# Nanobody recognition of a Nudix hydrolase surface

A surface that mixes charged groups, hydrocarbon side chains and exposed backbone poses a chemical problem: a partner must cover the nonpolar parts without stranding polar groups away from water. Here that surface belongs to a MutT/Nudix family DNA hydrolase from Pseudonocardiaceae, possibly one domain of a larger protein, and the binder is a nanobody.

Target sequence: MDYIDTADAVLFAYDYQRTLRVLTILRRWDPFQGRKALPGGHVDPGEDTRAAAARELAEETSVILPATQLSQVDVYAAPGRDPRGPYRTFAYTALLPTMPRPIAADDAAAAEWTPVPLIRAELHSMAFDHRTIVLDAAATLGLIRAV

Starting nanobody: QVQLQESGGGLVQAGGSLRLSCAASGNTSGIVAMGWYRQAPGKERELVASIIGYKTTKYADSVKGRFTISRDNAKNTVYLQMNSLKPEDTAVYYCAAVVVTPDFPVTTVDDGFNYWGQGTQVTVSS

Backbone model:
């Protein structure tokens, strides 16, 4: 099966009260308009997927970090995960030492640091399979227990 | 390691147009964003326009609708199309880039510009 490749960035940081947060955007367009999502987008022809995650992060949130500081989480290719077609995403993660203030841009209507406990409790609905990706990434980094 | 070379400045009458170019050379693989700043005599340097990656643009309020930034990936070149020029646009225009290395601190684009061209003069006469 031919996939449409995307890359997503899962950035964590602790807030002042030591609550774990993940950087999210609000989607401007369908599908999932108005839902929280991870920063990300299409991998360009010939582009490394980790580099794509860093590029899309910068384009959508103005947050910059070297792609070499991103660790791979997994590849997510479940049928139907994206209603637009046979999309797979390459997810990359990092725990940041500080919480930079994002500036939403491009296809993002807003950008913010969302409390991971609210995502875990399903009090914030995320687009696509992004809740699973967030929880997997946090577990991979040892920030929560794997379920 | 990155060199930025501006071109396209000059003298133009009010209402006219100019197109600035900035070619990046050297180790350009780390360029995440490029932009244009300007500095008029007696004023502080200000952001005019920036482009993150290939398509996410930002403009100063004073130039919105008149100026357009674009980037040519193949040539690592950024352009500033300046239309409907006013005497107030008279300044030295500087190309700038955010170049990310492995030890680059986590930051935002506006605080990350670390390479600069030498500037090109734009003069708009009435």
């Amino acid at each position: 099966m031919d996939y449409i490749d995307t890359a997503d960035a899962v950035l964590f940081a602790y807030d002042y009260q030591r609550t774990l947060r993940v950087l999210t955007i609000l989607r401007r367009w369908d599908p999932f308009q108005g839902r929280k999502a991870l920063p990300g987008g299409h991998v360009d022809p010939g582009e490394d997927t980790r580099a794509a995650a860093a590029r899309e992060l910068a384009e959508e949130t103005s947050v910059i970090l070297p792609a070499t500081q991103l660790s791979q989480v997994d590849v997510y290719a479940a049928p139907g995960r994206d209603p637009r077609g046979p999309y797979r995403t390459f997810a990359y993660t990092a725990l940041l030492p500080t919480m930079p203030r994002p500036i939403a841009a491009d296809d993002a209507a807003a950008a913010e640091w969302t409390p991971v406990p609210l995502i875990r409790a399903e009090l914030h609905s995320m687009a696509f399979d992004h809740r699973t990706i967030v929880l997997d990434a946090a577990a991979t980094l040892g920030l929560i227990r794997a379920v | 390691q990155v060199q930025l070379q501006e071109s396209g400045g000059g003298l133009v009458q009010a209402g006219g147009s100019l197109r600035l170019s900035c070619a990046a050379s050297g180790n350009t693989s780390g360029i995440v964003a490029m932009g244009w700043y300007r500095q008029a005599p007696g004023k502080e340097r200000e952001l005019v326009a920036s482009i993150i990656g290939y398509k996410t643009t930002k403009y100063a309020d004073s130039v919105k609708g008149r100026f357009t930034i674009s980037r040519d990936n193949a040539k690592n070149t950024v352009y500033l199309q300046m239309n409907s020029l006013k005497p107030e646009d008279t300044a030295v225009y500087y190309c700038a880039a955010v170049v990310v290395t492995p030890d680059f601190p986590v930051t935002t684009v506006d605080d990350g510009f670390n390479y600069w061209g030498q500037g090109t003069q734009v003069t708009v006469s009435s």

All structures and outcomes are computed predictions, judged at the interface, and none has been measured. Numbering runs sequentially along each chain and follows no antibody scheme.

At the start, the binder's CDR2 lies against target Arg55, Ala58, Glu59 and Ser62 and forms a salt bridge with target Asp106. CDR3 makes backbone hydrogen bonds with target Ser62 and Ile64 and also reaches target Pro66 and Leu96, while CDR1 touches Ile64. Each mutant is made from, and compared with, the best design so far, called the baseline.

## 1. V109F

Per the model, V109F probably impairs recognition of the target. The binder's Val109, in CDR3, pairs its backbone with that of target Ser62 and packs against Ser62 and Ile64. With phenylalanine, the complex cannot be modelled reliably. An aromatic ring may suit this position less well than a compact, branched side chain, and valine stays.

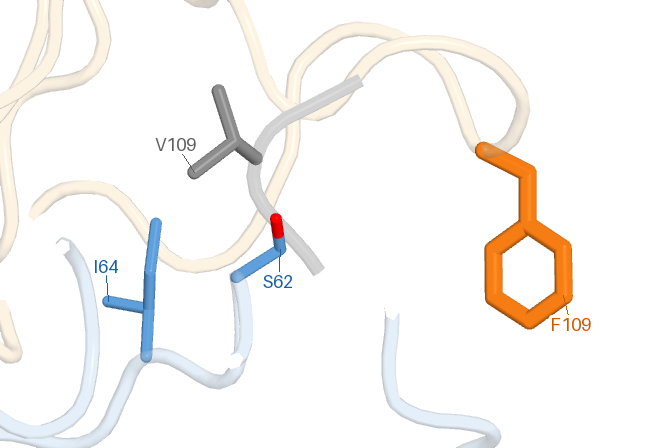
V109F near target Ser62 and Ile64, with the mutant laid onto the earlier pose, the old side chain gray, the new one orange and target residues blue. These views use one predicted model apiece and draw its polar contacts as dashes; the text follows the consensus of the predictions, so the two can differ.

## 2. I52K/V100L

For the I52K/V100L mutant, the predicted strength of binding shrinks. The binder's Ile52 in CDR2 rests on target Ala58, Glu59 and Ser62, and its Val100 in CDR3 on target Pro66. The mutant has no dependable binding geometry. Lysine brings charge to a packing position and leucine changes a contact's shape, so either could be responsible. Neither is kept.

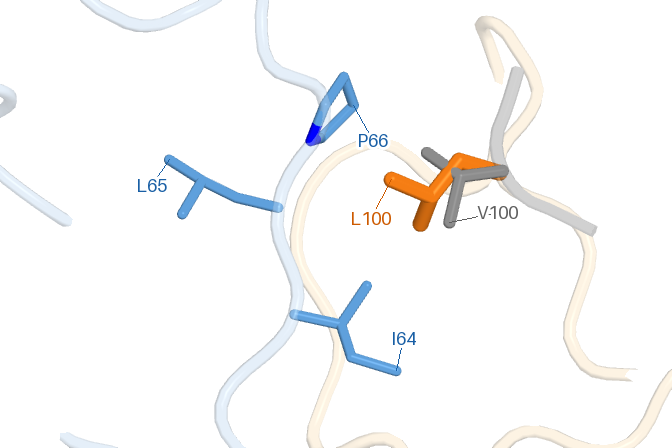
V100L near target Ile64, Leu65 and Pro66, with the mutant laid onto the earlier pose.

## 3. Y54R/T107V

Against the target, the Y54R/T107V form is predicted to perform better than the baseline. In CDR2, Tyr54 packs against target Arg55, whereas Arg54 forms a salt bridge with target Asp44, despite the like charge of Arg55 nearby. In CDR3, Val107 preserves threonine's backbone hydrogen bond with target Ile64, and the binder's Val98 gains contact with Ile64. The ion pair and the less polar side chain could both contribute. Both substitutions enter the baseline.

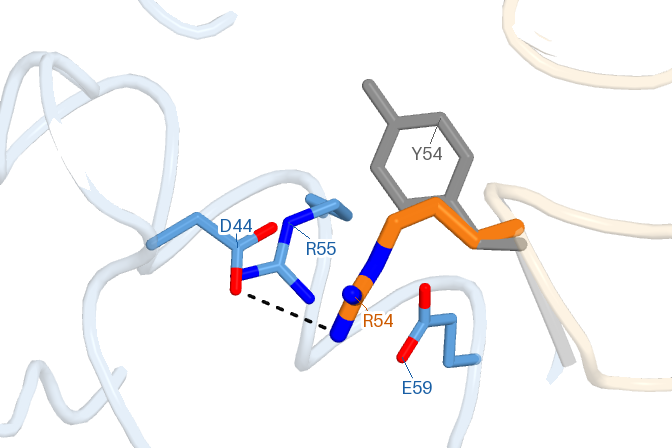
Y54R with target Asp44, Arg55 and Glu59.

## 4. V109F

Following V109F on this new baseline, the modelled complex is much less stable. Valine's backbone pairing with target Ser62 and packing on Ser62 and Ile64 again give way to an uncertain pose. The substitutions at binder positions 54 and 107 apparently do not help accommodate the ring, and Val109 remains.

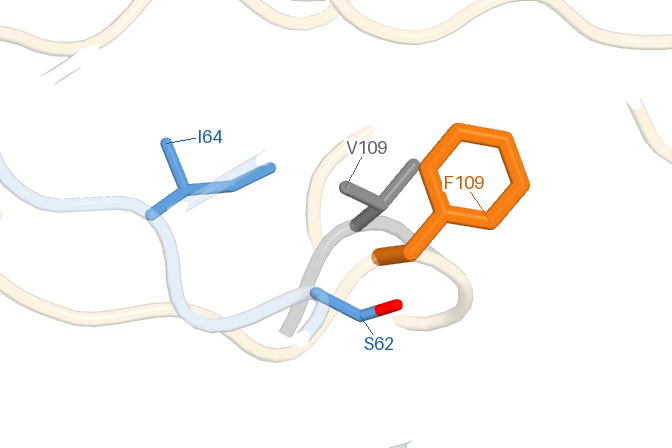
V109F with target Ser62 and Ile64.

## 5. V32I/V98I

Per the model, V32I/V98I probably leaves recognition of the target intact. In CDR1, isoleucine at 32 packs against target Ala58, which valine only grazes. In CDR3, isoleucine at 98 loses valine's contact with target Ile64. The binder's Arg54 also gains salt bridges to target Glu56 and Glu59. Gains and losses may cancel, and the baseline is unchanged.

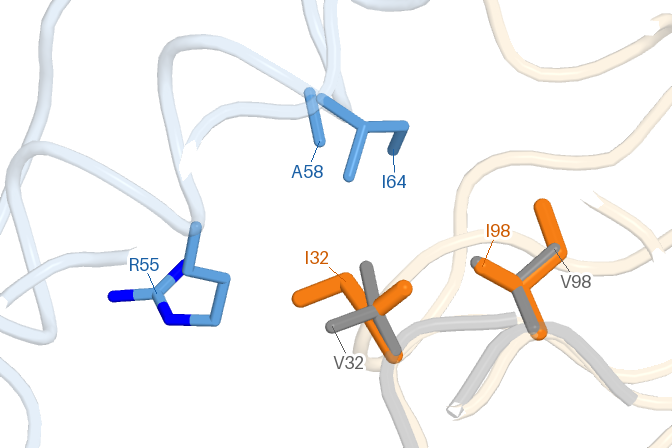
V32I/V98I with target Arg55, Ala58 and Ile64.

## 6. R54D/T101I

For the R54D/T101I mutant, predicted binding weakens sharply. The binder's Arg54 pairs with target Asp44, while Thr101 in CDR3 only brushes target Pro66. No reliable pose emerges for the mutant. Aspartate removes the salt bridge and would face another carboxylate, a plausible cause, although the isoleucine may share responsibility. Both are discarded.

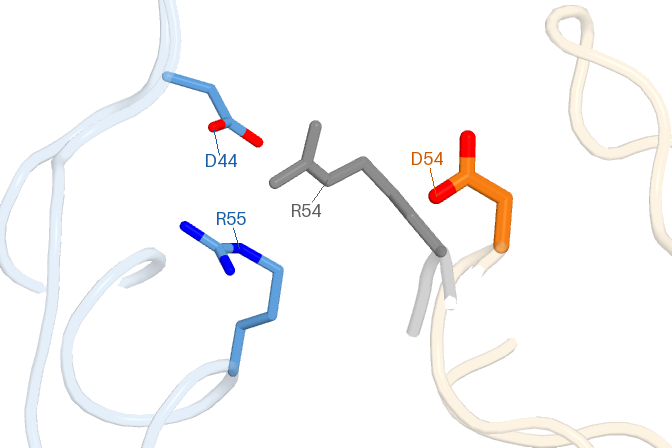
R54D near target Asp44 and Arg55, with the mutant laid onto the earlier pose.

## 7. V98N

The V98N form is expected to perform far worse against the target than the baseline. The binder's Val98 lies against target Ile64, and with asparagine the model finds no convincing arrangement. A polar amide is probably a poor neighbour for that hydrocarbon side chain, and it may also unsettle the base of CDR3. Valine is retained.

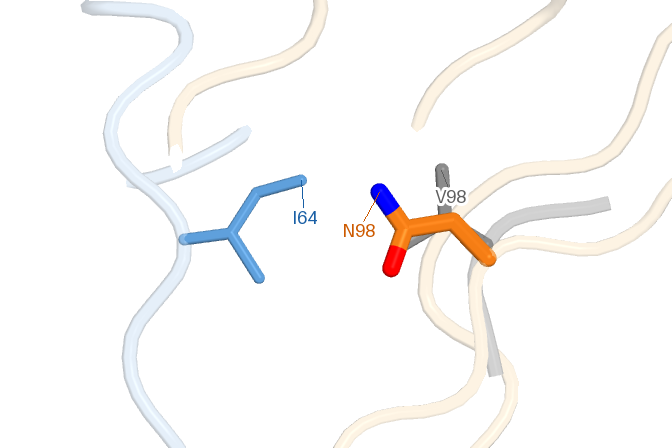
V98N with target Ile64.

## 8. P105W

Following P105W, the complex is predicted to be much less stable. Pro105 in CDR3 makes only glancing contact with target Ile64, so lost packing hardly explains the result. The tryptophan mutant cannot be placed with confidence. Proline may hold the loop in shape, or the indole may be too large; Pro105 stays.

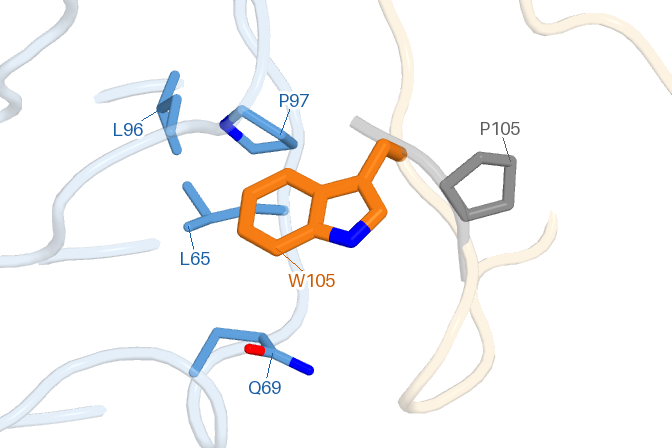
P105W with target Leu65, Gln69, Leu96 and Pro97.

## 9. K58R/F104M

Per the model, K58R/F104M probably enhances recognition of the target. In CDR2, Arg58 packs against target Ile103, which lysine scarcely reaches. In CDR3, Met104 gives up phenylalanine's packing on target Ile64 and Pro66, but its backbone hydrogen-bonds to target Gln69. The binder's Val107 also gains contact with Ile64. Arginine's broad, flat end may cover Ile103 better, though this mutant cannot separate the two effects. Both substitutions are carried forward.

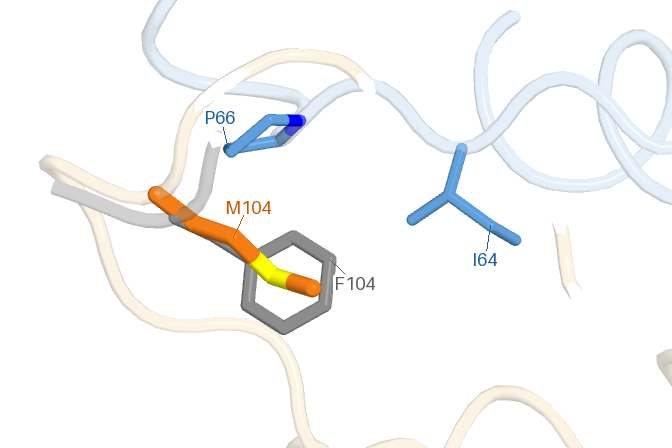
F104M with target Ile64 and Pro66.

## 10. V109F

For V109F in this background, the computed strength of binding falls steeply. This time the binder's Phe109 can be placed, and it keeps valine's backbone bond to target Ser62 and packing on Ser62 and Ile64. Binder Ile52 even gains contact with Ser62, and Thr108 a hydrogen bond to the backbone of target Arg101. These contacts do not explain the decline, and valine remains.

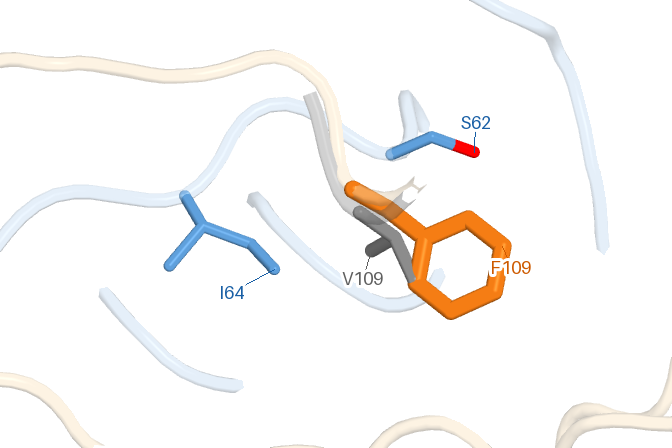
V109F with target Ser62 and Ile64.

## 11. R54D/M104H

Against the target, the R54D/M104H form is predicted to fare far worse than the baseline. Here the binder's Arg54 packs on target Asp44 and Arg55, forms its salt bridge with Asp44 and hydrogen-bonds through its backbone to target Glu59. Binder Met104 bonds to target Gln69. The mutant yields no trustworthy pose. Repulsion of aspartate by the acidic residues is again plausible, but histidine's share is unknown. Neither is adopted.

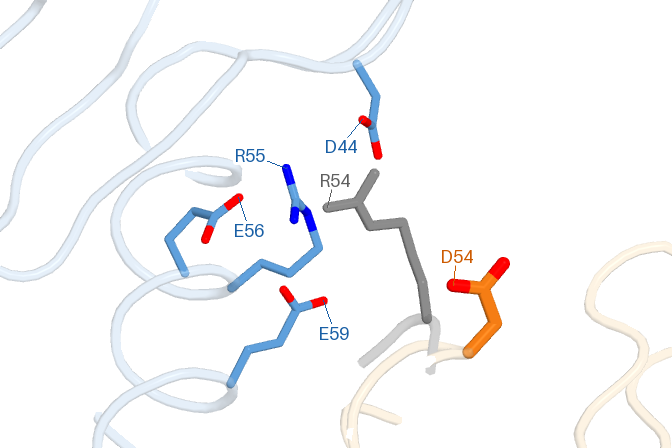
R54D near target Asp44, Arg55, Glu56 and Glu59, with the mutant laid onto the earlier pose.

## 12. I52L/R54K

Following I52L/R54K, the modelled complex is less stable. The binder's Leu52 keeps isoleucine's contact with target Ala58 but exchanges Glu59 for Ser62. Lys54 makes no lasting contact, so the salt bridge to target Asp44 disappears. Binder Thr56 shifts from target Glu59 to Ala105, Val107 loses its packing on target Ile64, and Thr108 gains contacts with target Arg101 and Ile103. Positive charge alone may be insufficient at 54, though leucine could also drive the rearrangement. The baseline stands.

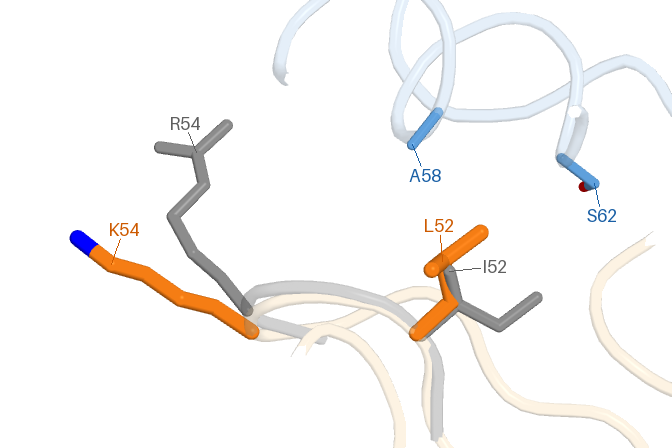
I52L/R54K near target Ala58 and Ser62, with the old binder laid onto the new pose.

## 13. V106P

Per the model, V106P probably improves recognition of the target. Val106 in CDR3 packs against target Leu96, and proline reaches both Leu96 and Pro97. The binder's Ile52 and Thr108 gain contact with target Ser62, and Thr108 hydrogen-bonds to the backbone of target Arg101. Proline's ring may fit this nonpolar patch while restraining the loop beside the backbone-paired segment. It joins the baseline.

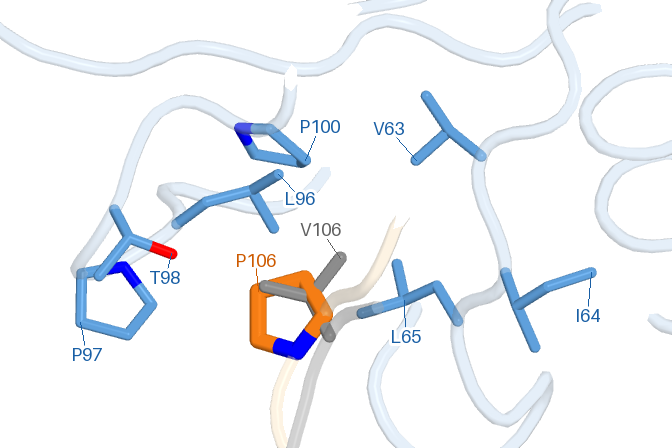
V106P with target residues including Leu65, Leu96 and Pro97.

## 14. P106K

For the P106K mutant, the expected strength of binding drops greatly. The binder's Pro106 sits against target Leu96 and Pro97, whereas the lysine mutant has no well-defined pose. Lysine frees the backbone and brings charge to a nonpolar patch, either of which could be costly. Proline is kept.

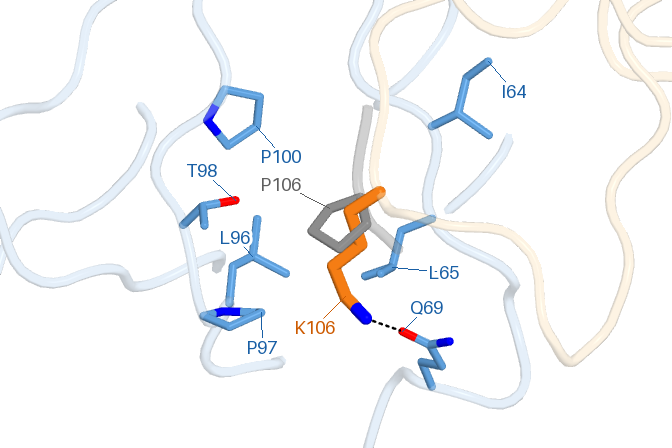
P106K with target residues including Leu65, Leu96 and Pro97.

## 15. T108N/V109L

The T108N/V109L form is predicted to perform worse against the target than the baseline. Thr108 in CDR3 packs on target Ser62 and Ile103 and hydrogen-bonds to the backbone of target Arg101; asparagine manages only marginal contacts. Binder Leu109 retains valine's interactions with Ser62 but loses target Ile64. Binder Arg54 and Val98 also lose packing on target Asp44 and Ile64, respectively. Both substitutions remove a β-branched side chain, which may favor this segment's extended shape, and neither is retained.

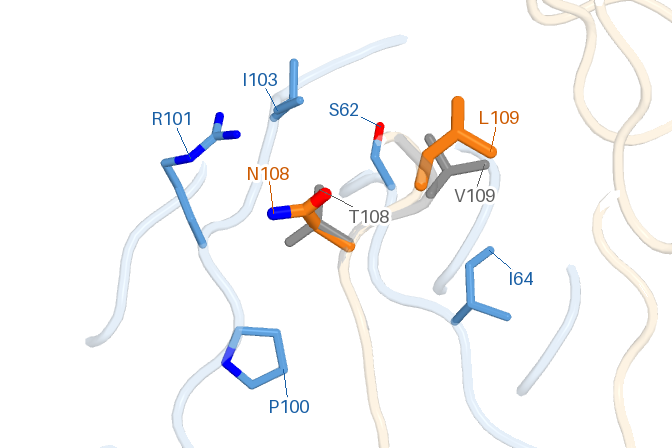
T108N/V109L with target Ser62, Ile64, Pro100, Arg101 and Ile103.

## 16. M104F

Following M104F, the complex is predicted to be more stable. The binder's restored Phe104 keeps methionine's backbone hydrogen bond to target Gln69 and adds packing on target Ile64 and Pro66. Binder Pro106 moves from target Pro97 to Leu65, while Arg54 and Val98 lose packing on target Asp44 and Ile64, respectively. The flat ring probably covers this patch better than methionine, and it enters the baseline. This suggests that K58R supplied the gain in mutant 9, although the backgrounds differ.

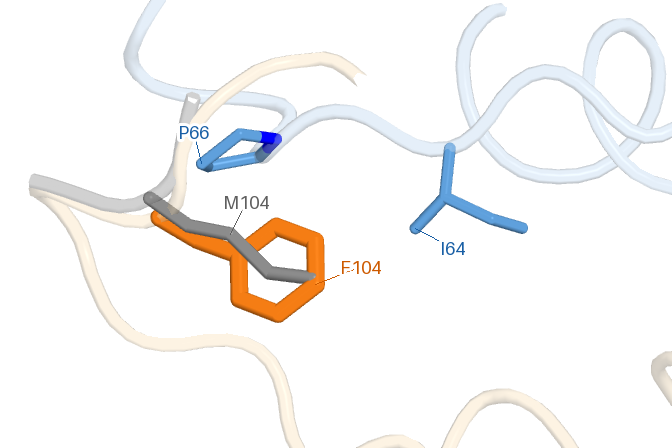
M104F with target Ile64 and Pro66.

## 17. V32I

Per the model, V32I alone probably weakens recognition of the target. The binder's Ile32 keeps valine's packing on target Ile64 and adds target Ala58, and binder Arg54 gains a backbone hydrogen bond to target Glu59. The contacts offer no explanation, and the substitution was neutral alongside V98I on an earlier baseline, so context may matter. Valine stays.

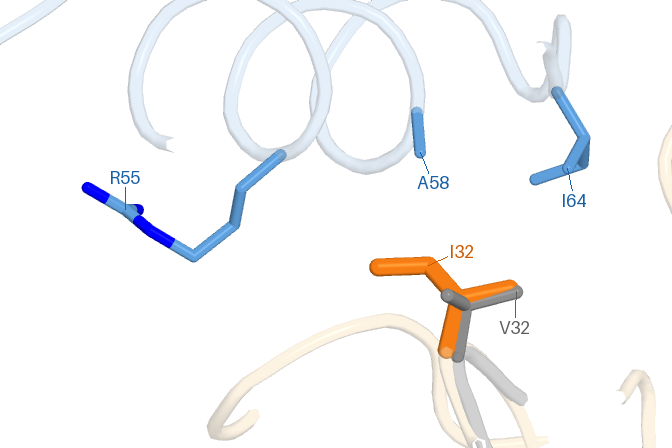
V32I with target Arg55, Ala58 and Ile64.

## 18. T56Y/P102Q

For the T56Y/P102Q mutant, predicted binding is far weaker. In CDR2, Thr56 packs on target Glu59, whereas tyrosine lies against target Asp106. In CDR3, Pro102 hydrogen-bonds through its backbone to target Gln69, whereas glutamine only skims target Pro66 and Gln69. The displaced CDR2 contact, the lost bond or a looser loop could each contribute. Both substitutions are dropped.

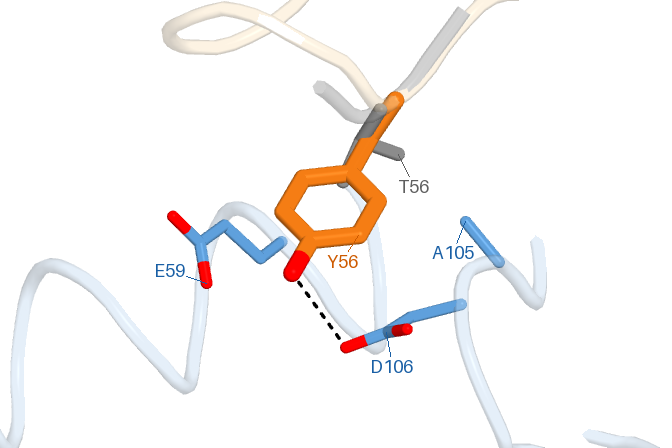
T56Y with target Glu59, Ala105 and Asp106.

## What the target wants from a binder

The best design is mutant 16, which differs from the start by Y54R/K58R/V106P/T107V. It is predicted to bind far better, with a confidently modelled interface.

Final nanobody: QVQLQESGGGLVQAGGSLRLSCAASGNTSGIVAMGWYRQAPGKERELVASIIGRKTTRYADSVKGRFTISRDNAKNTVYLQMNSLKPEDTAVYYCAAVVVTPDFPPVTVDDGFNYWGQGTQVTVSS

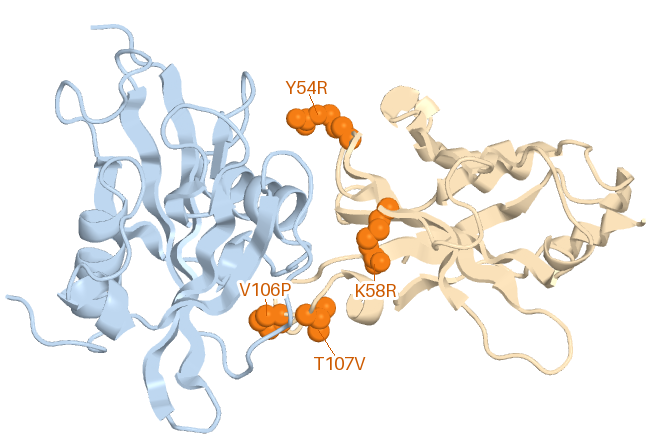
The final complex, with the target pale blue, the binder pale orange and the side chains that differ from the start as orange spheres.

The predictions favor a CDR3 that pairs its backbone with target Ser62 and Ile64, through binder Val109 and Val107, and surrounds Ile64 with nonpolar side chains. Valine is preferred at binder positions 32, 98 and 109, and phenylalanine at 104, where it shares target Pro66 with binder Val100. Proline suits position 106, against target Leu65 and Leu96. The backbones of binder Pro102 and Phe104 bond to target Gln69, and binder Thr108 bonds to the backbone of target Arg101.

In CDR2, the predictions favor arginine at 54, paired with target Asp44, and at 58, against target Ile103, with Ile52 and Thr56 resting on target Glu59. These preferences are less certain because each was tested only in double mutants.

The predictions argue against an aromatic ring at binder position 109, tryptophan in place of Pro105, asparagine at 98, lysine at 106 and probably an acid at 54. Extra contacts alone are an unreliable guide, since V109F and V32I can both add them while lowering predicted binding.